# Substitutions in a helical minibinder against the GTPase Der

## The starting design

The starting design is a 75-residue minibinder that lays two helices across a largely helical face of its target, an EngA-type G domain of the GTPase Der from Rhodopseudomonas palustris. All structures and binding effects described here are computed, not measured.

Target sequence: FTLAIIGRPNVGKSTLFNRLVGQKLALVDDAPGVTRDRREGEGRLGDLNFTLIDTAGLDEGPKGSLTARMQEQTETAIELADALLFVFDARAGLTPNDRAFADFARRANKPVVLVANKSEGKSGEIGAMESYALGLGDPVQISAEHGEGMGELYDALRPLLPEPV

Starting binder sequence: MSRAELEAMHAEGERQWNAQAAKVLGRAQKELRETGTQEAAEDVEEVERLLAQLKARFQGNFDDMRAEFEERLRQ

The predicted pose of the binder on its target:
Amino acid sequence: FTLAIIGRPNVGKSTLFNRLVGQKLALVDDAPGVTRDRREGEGRLGDLNFTLIDTAGLDEGPKGSLTARMQEQTETAIELADALLFVFDARAGLTPNDRAFADFARRANKPVVLVANKSEGKSGEIGAMESYALGLGDPVQISAEHGEGMGELYDALRPLLPEPV
Amino acid sequence: MSRAELEAMHAEGERQWNAQAAKVLGRAQKELRETGTQEAAEDVEEVERLLAQLKARFQGNFDDMRAEFEERLRQ
Repeated sequence: FTLAIIGRPNVGKSTLFNRLVGQKLALVDDAPGVTRDRREGEGRLGDLNFTLIDTAGLDEGPKGSLTARMQEQTETAIELADALLFVFDARAGLTPNDRAFADFARRANKPVVLVANKSEGKSGEIGAMESYALGLGDPVQISAEHGEGMGELYDALRPLLPEPV
Repeated sequence: MSRAELEAMHAEGERQWNAQAAKVLGRAQKELRETGTQEAAEDVEEVERLLAQLKARFQGNFDDMRAEFEERLRQ
């Protein structure tokens, strides 16, 4: 079962990736001298096990839109994945790039778990509500840095994975 | 995405926002009813302020999404 993390830079994707994998892995693309495109690792959360893909370091295009390379990498990760983890920063709020990633997620026709990172405290809980504008349902509120909300993330992922019995 | 699908998404998002806002505010109001403390009263006021600030950003996101949709139609 393959899960792809998507989202703009600096929302905490790497922190969440490292927490779920438990150790840093090399980039998936083996070509020497190539810019980092994607990370892959074996993720665990409670009794859940999955392959985790992350789109490393997507850059914004000249007009604040995604570049063709970033779009291709995102589309490739979405095609490989059985479900998506879409991460945004609840403290910073939504940006045009967040809306572009939401558009990718909606068009993927795959299960999407919307993740509001940096949701610490009352203002974080309320800040996460901004994401209802994305049309992706209720966000799972976490703090990847502090490991908060992992139980709620487990509850959101468990129905999507194959039964362990 | 069609214009009708965009408007349906906005309507659903607004309903979800309103439901969650009512839940968050109701939780704070319940605590005030149960304790009667100044701290609980101040908490209700803070929640109301934060929700009002967020409502503007929430609406702005949808306005921006609508503008982006219309720009795409113009090519």

The target residues discussed are all numbered above 90, so lower numbers belong to the binder. Binder residues W17, V24, L50, L51, L54 and F58 cover a hydrophobic patch formed by target residues I126, M129, Y132 and A133. Salt bridges surround it, joining binder R27 to E125, D43 to K122, R57 to E130, and both D64 and E68 to R99.

Each mutant is made from, and compared with, the best design so far, called the current lead.

## Q20→K

Q20, in helix 1, rests against target M129 and Y132. What happens to predicted binding with Q20→K is that it stays about the same. Lysine keeps those contacts and adds a salt bridge to E125, but L54 loses some packing, which may offset the gain. The starting design remains the lead.

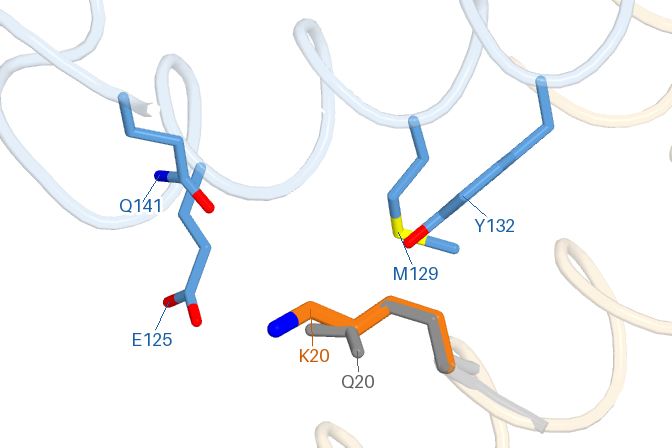
Q20→K near target E125, M129 and Y132, with the old side chain gray, the new one orange and target residues blue. Only one of the repeated predictions is pictured each time, with dashes for its possible hydrogen bonds; the text goes by what most predictions agree on, which may be fewer bonds.

## W17→F

W17, in helix 1, also lies on M129 and Y132. The prediction for W17→F: a slightly better binder. Phenylalanine touches the same residues, suggesting that a smaller ring is enough to cover this hydrophobic surface. This mutant becomes the current lead.

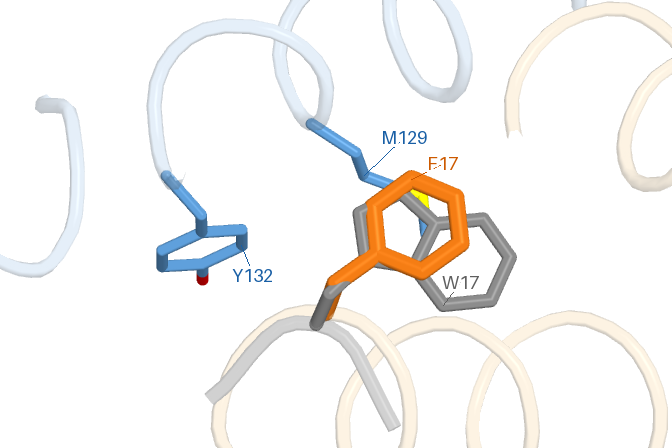
W17→F beside target M129 and Y132.

## M9→F and L54→S

M9, in helix 1, touches R106 and G135, while L54, in helix 2, meets I126, G127, M129 and E130. Were the binder to take on both substitutions, the expected result would be essentially unchanged binding. F9 additionally reaches A133 and L134, and S54 packs only against I126, hydrogen-bonding to its backbone. Gains and losses may cancel, and neither substitution is kept.

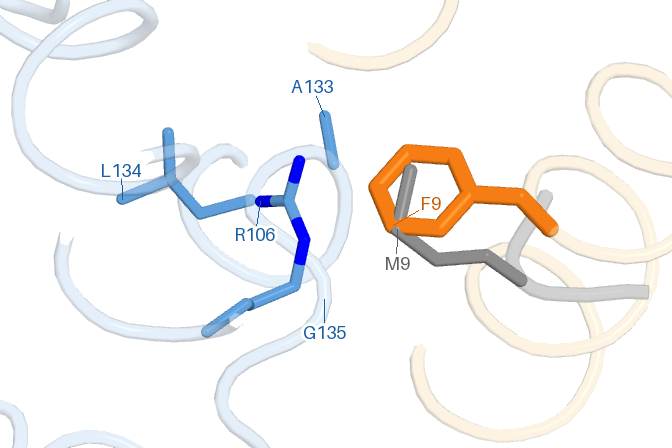
M9→F among target R106, A133, L134 and G135.

## F58→W and N61→Y

In helix 2, F58 contacts E130, Y132 and A133, while N61 touches L94 and A133 and hydrogen-bonds to R99 and E130. The pair is worth a look, because it greatly impairs predicted binding. Both larger rings find contacts, but the hydrogen bond to R99 disappears, and F17 and Q20 leave Y132. The added bulk may displace helix 1. The lead stands.

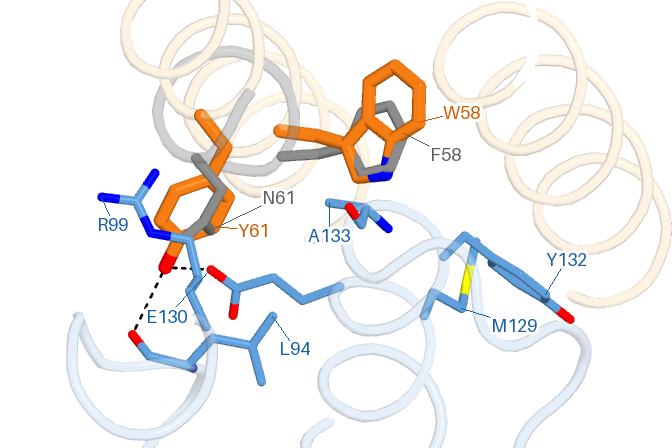
F58→W and N61→Y with target L94, R99, E130, Y132 and A133.

## R27→A, L50→F and M65→Q

R27, in helix 1, pairs with E125; in helix 2, L50 touches K122 and I126, and M65 touches R99. With these substitutions, the binder is predicted to bind less avidly. F50 meets S123 and I126, and Q65 hydrogen-bonds to the A133 backbone, but A27 makes no lasting contact and the salt bridges to K122 vanish. Lost charge pairing is a plausible cause. The mutant is set aside.

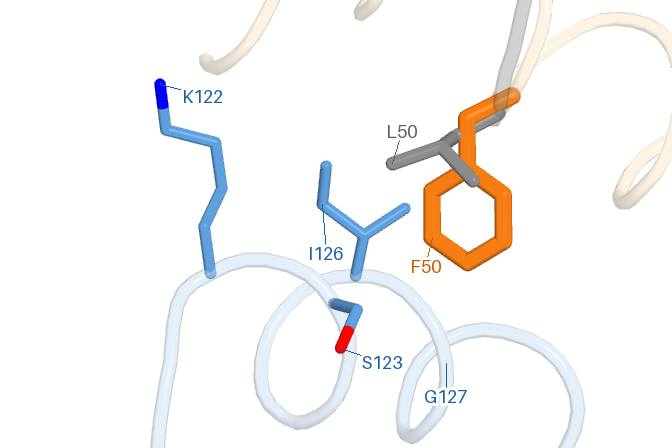
L50→F near target K122, S123 and I126.

## L50→E, R57→H and M65→E

Along helix 2, L50 lies against K122 and I126, R57 pairs with E130, and M65 rests on R99. What happens to modelled binding with this set is that it goes down. E50 and H57 hydrogen-bond to S123 and E130, respectively, while E65 pairs with R106 but approaches the acidic D103. That repulsion, or placing a charge against the hydrophobic I126, may outweigh the new bonds. None is retained.

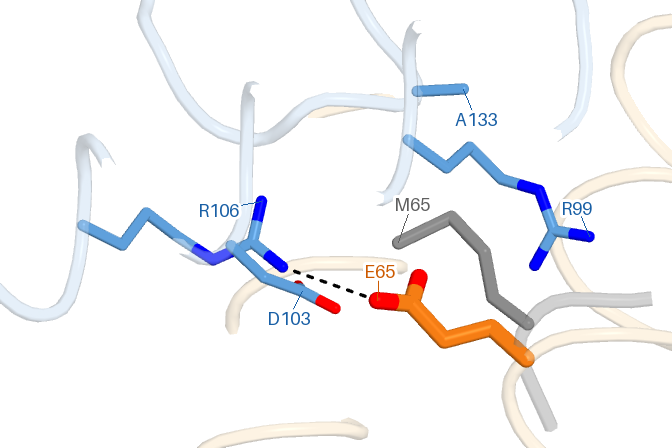
M65→E among target R99, D103 and R106.

## Q16→T and L50→W

Q16, in helix 1, touches Y132, and L50 contacts K122 and I126. The computed verdict on this pair: a far worse binder. No reliable bound arrangement emerges, so contacts cannot explain the loss, although tryptophan may be too large beside I126. The lead is unchanged.

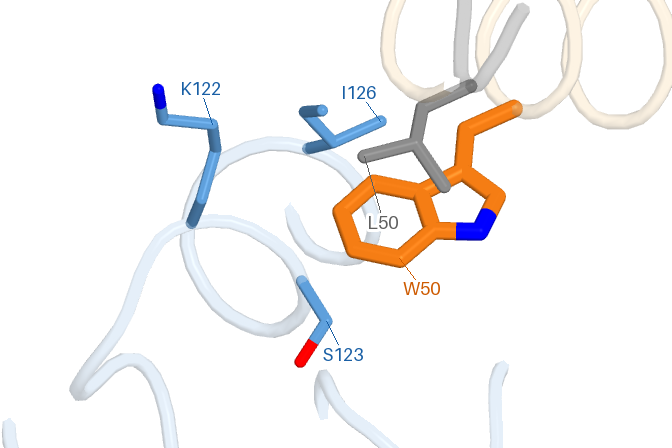
L50→W with target K122, S123 and I126.

## F58→Y

F58 sits against E130, Y132 and A133. Were the binder to take on F58→Y, the result would be a predicted loss of binding. Tyrosine keeps Y132 and A133 but loses E130, and binder E46 loses a salt bridge to K122. Since only a hydroxyl is added, this site seems to disfavor extra size or polarity. The lead keeps F58.

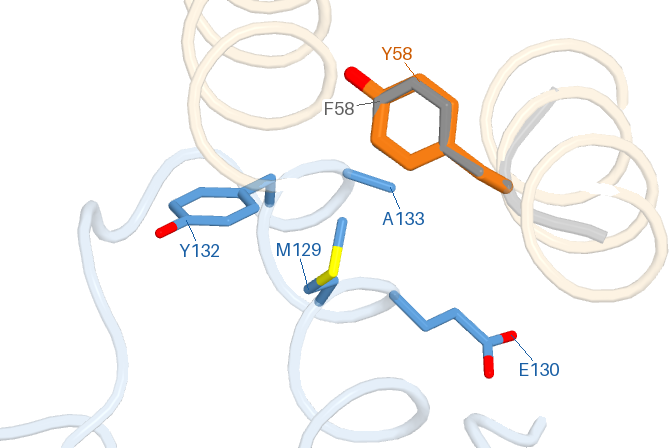
F58→Y beside target E130, Y132 and A133.

## G13→Y, F17→E and F58→Y

G13, in helix 1, only grazes Y132; F17 covers M129 and Y132; and F58 meets E130, Y132 and A133. This combination deserves a look, because it severely weakens predicted binding. The binder cannot be placed with confidence. F58→Y is already unfavorable alone, and crowding at position 13 or charge on the hydrophobic patch could compound it. All are dropped.

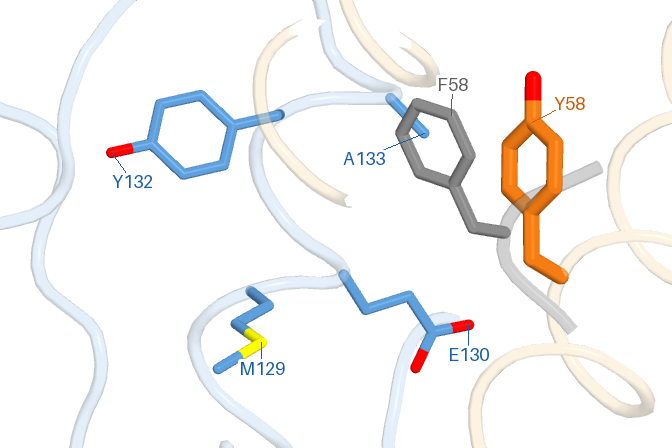
F58→Y with target M129, E130, Y132 and A133.

## M9→D and R57→N

M9 leans on R106 and G135, and R57 forms a salt bridge with E130. With both substitutions, the binder is expected to bind far less avidly. Its position on the target becomes uncertain, leaving no contacts to interpret, though these shorter polar side chains may fail to reach the old partners. The lead stands.

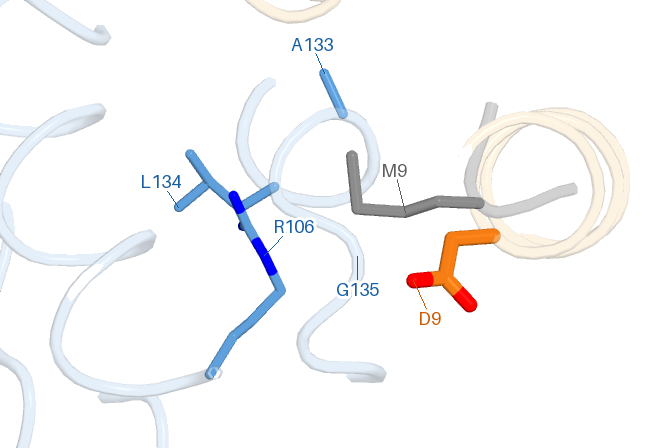
M9→D near target R106 and G135.

## G13→M, V47→Q and L50→E

G13 brushes Y132, V47 in helix 2 touches K122, and L50 touches K122 and I126. What happens to computed binding here is that it falls steeply. No dependable complex is obtained. Bulk at position 13 and a less hydrophobic helix 2 are both possible causes, and the mutant is discarded.

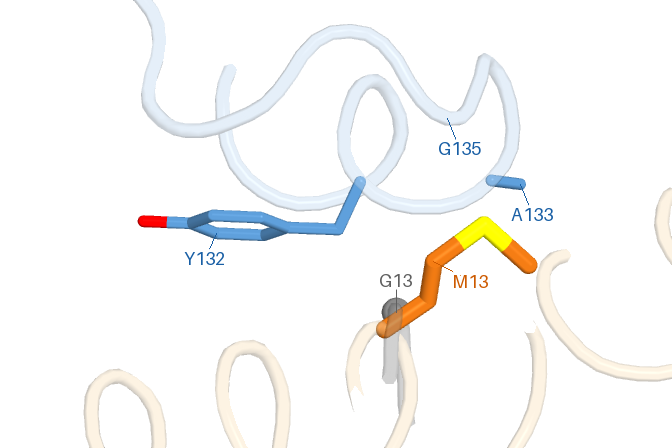
G13→M near target Y132, A133 and G135.

## Q20→K and F58→L

Q20 lies on M129 and Y132, and F58 on E130, Y132 and A133. The prediction for this pair: a slightly better binder. K20 adds a salt bridge to E125, L58 retains Y132 and A133, and M65 now reaches A133. The smaller leucine may let helix 2 settle more comfortably. Q20→K alone changes little, but that comparison has W17 present, so leucine cannot safely take all the credit. This mutant becomes the current lead.

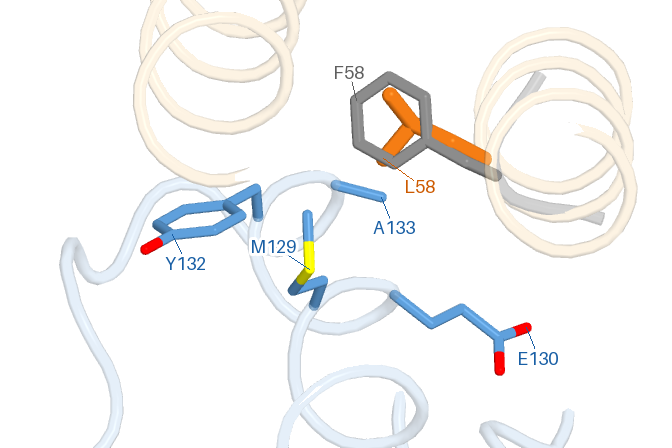
F58→L beside target E130, Y132 and A133.

## Q16→M and R72→K

Q16 touches Y132, and R72, late in helix 2, pairs with D103 in the current lead. Were the binder to adopt both, predicted binding would hardly change. M16 adds contact with G137, whereas K72 loses D103 and approaches the positive R107, and R57 loses its bridge to E130. Extra packing may balance poorer electrostatics. Neither is carried forward.

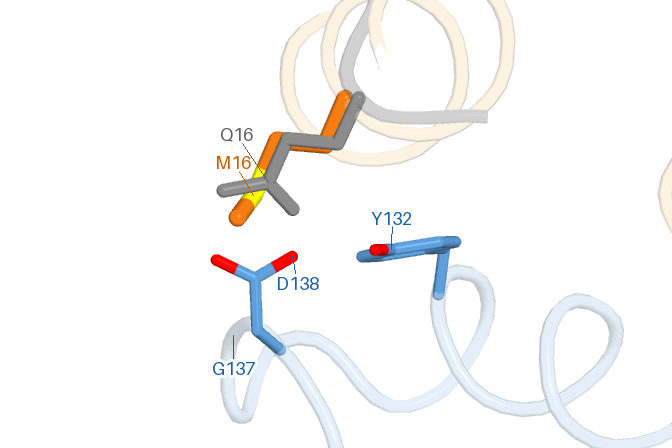
Q16→M with target Y132, G137 and D138.

## G13→M and K20→I

G13 scarcely reaches Y132, while K20 lies along M129 and Y132 and pairs with E125. This mutant merits a look, because it sharply reduces modelled binding. It has no trustworthy placement on the target. Isoleucine cannot form the salt bridge, and the recurring losses with larger residues at position 13 suggest crowding, although neither effect is isolated. The lead is unchanged.

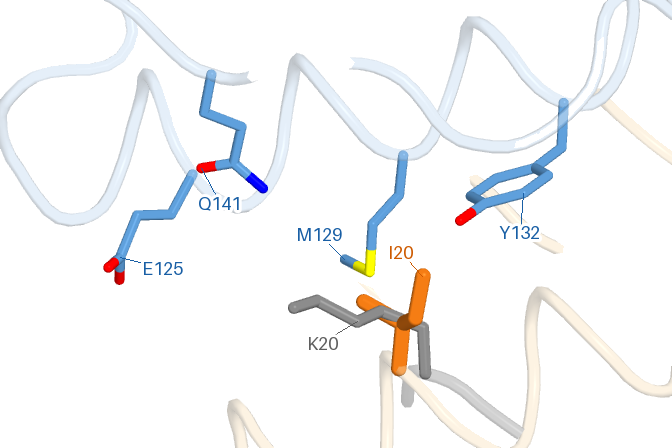
K20→I near target E125, M129 and Y132.

## N18→S, K20→R and L54→A

N18, in helix 1, has no persistent target contact; K20 meets E125, M129 and Y132; and L54 touches I126, G127 and E130. With these substitutions, the binder is predicted to bind more avidly. S18 stays off the target, R20 keeps the salt bridge and the packing against M129 and Y132, and A54 touches only I126. Meanwhile, L50 gains S123 and L58 gains E130. Arginine may pair better with E125, or alanine may let its neighbors approach the target, but the contributions cannot be separated. This mutant becomes the current lead.

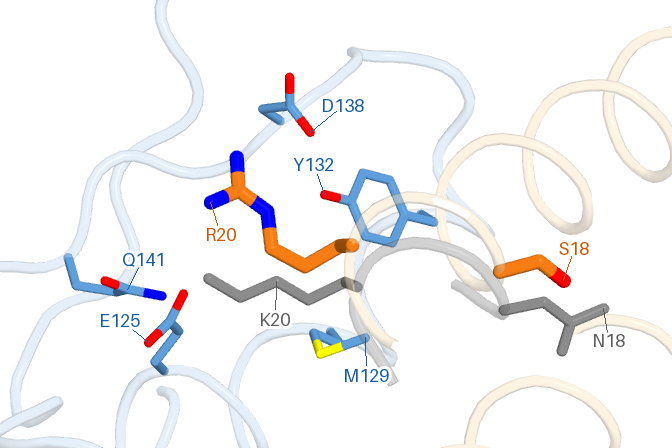
K20→R and N18→S with target E125, M129 and Y132.

## R57→K

R57 both packs against E130 and forms a salt bridge with it. What happens to predicted binding with R57→K is that it roughly stays put. Lysine keeps the packing without the bridge, and V47 loses K122 and I126. The contacts do not explain why these losses cost so little. The lead keeps R57.

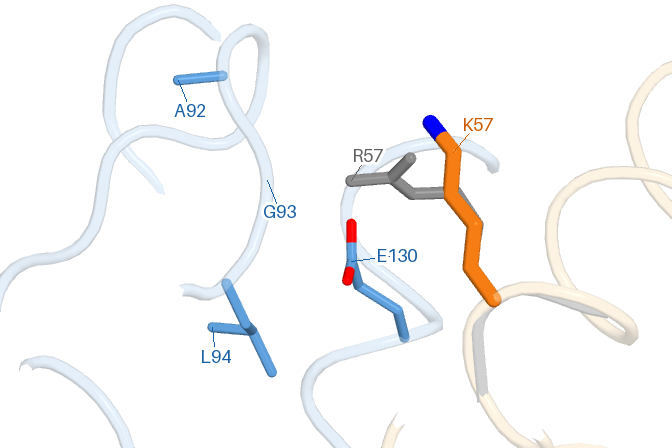
R57→K near target G93, L94 and E130.

## The final design

The best design carries W17→F, N18→S, Q20→R, L54→A and F58→L. It is predicted to bind far better than the starting design, and its interface is modelled with confidence.

Final binder sequence: MSRAELEAMHAEGERQFSARAAKVLGRAQKELRETGTQEAAEDVEEVERLLAQAKARLQGNFDDMRAEFEERLRQ

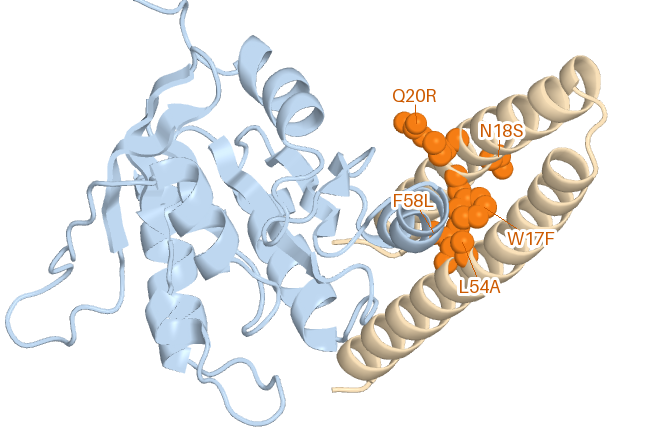
The final complex, with the target pale blue, the binder pale orange and side chains that differ from the start shown as orange spheres.

## What this target wants from a binder

The predictions favor moderately sized hydrophobic side chains over target I126, M129, Y132 and A133. Binder F17 and L58 suit this patch, supported by V24, V47, L50 and L51, while alanine suffices at position 54.

Around the patch, they favor complementary polar groups. Long, positive side chains at binder positions 20 and 27 face E125, acidic D43 faces K122, and D64 and E68 face R99. N61 hydrogen-bonds to both R99 and E130. Position 57 accepts arginine or lysine beside E130, so that particular salt bridge appears dispensable.

The clearest substitution to avoid is tyrosine at position 58, which lowers predicted binding by itself. Other warnings come from combined substitutions and are less certain: enlarging G13, placing large rings at 58 and 61 together, putting an aromatic or acidic residue at 50, introducing acids at 9, 17 or 65, and removing the positive charges that face E125.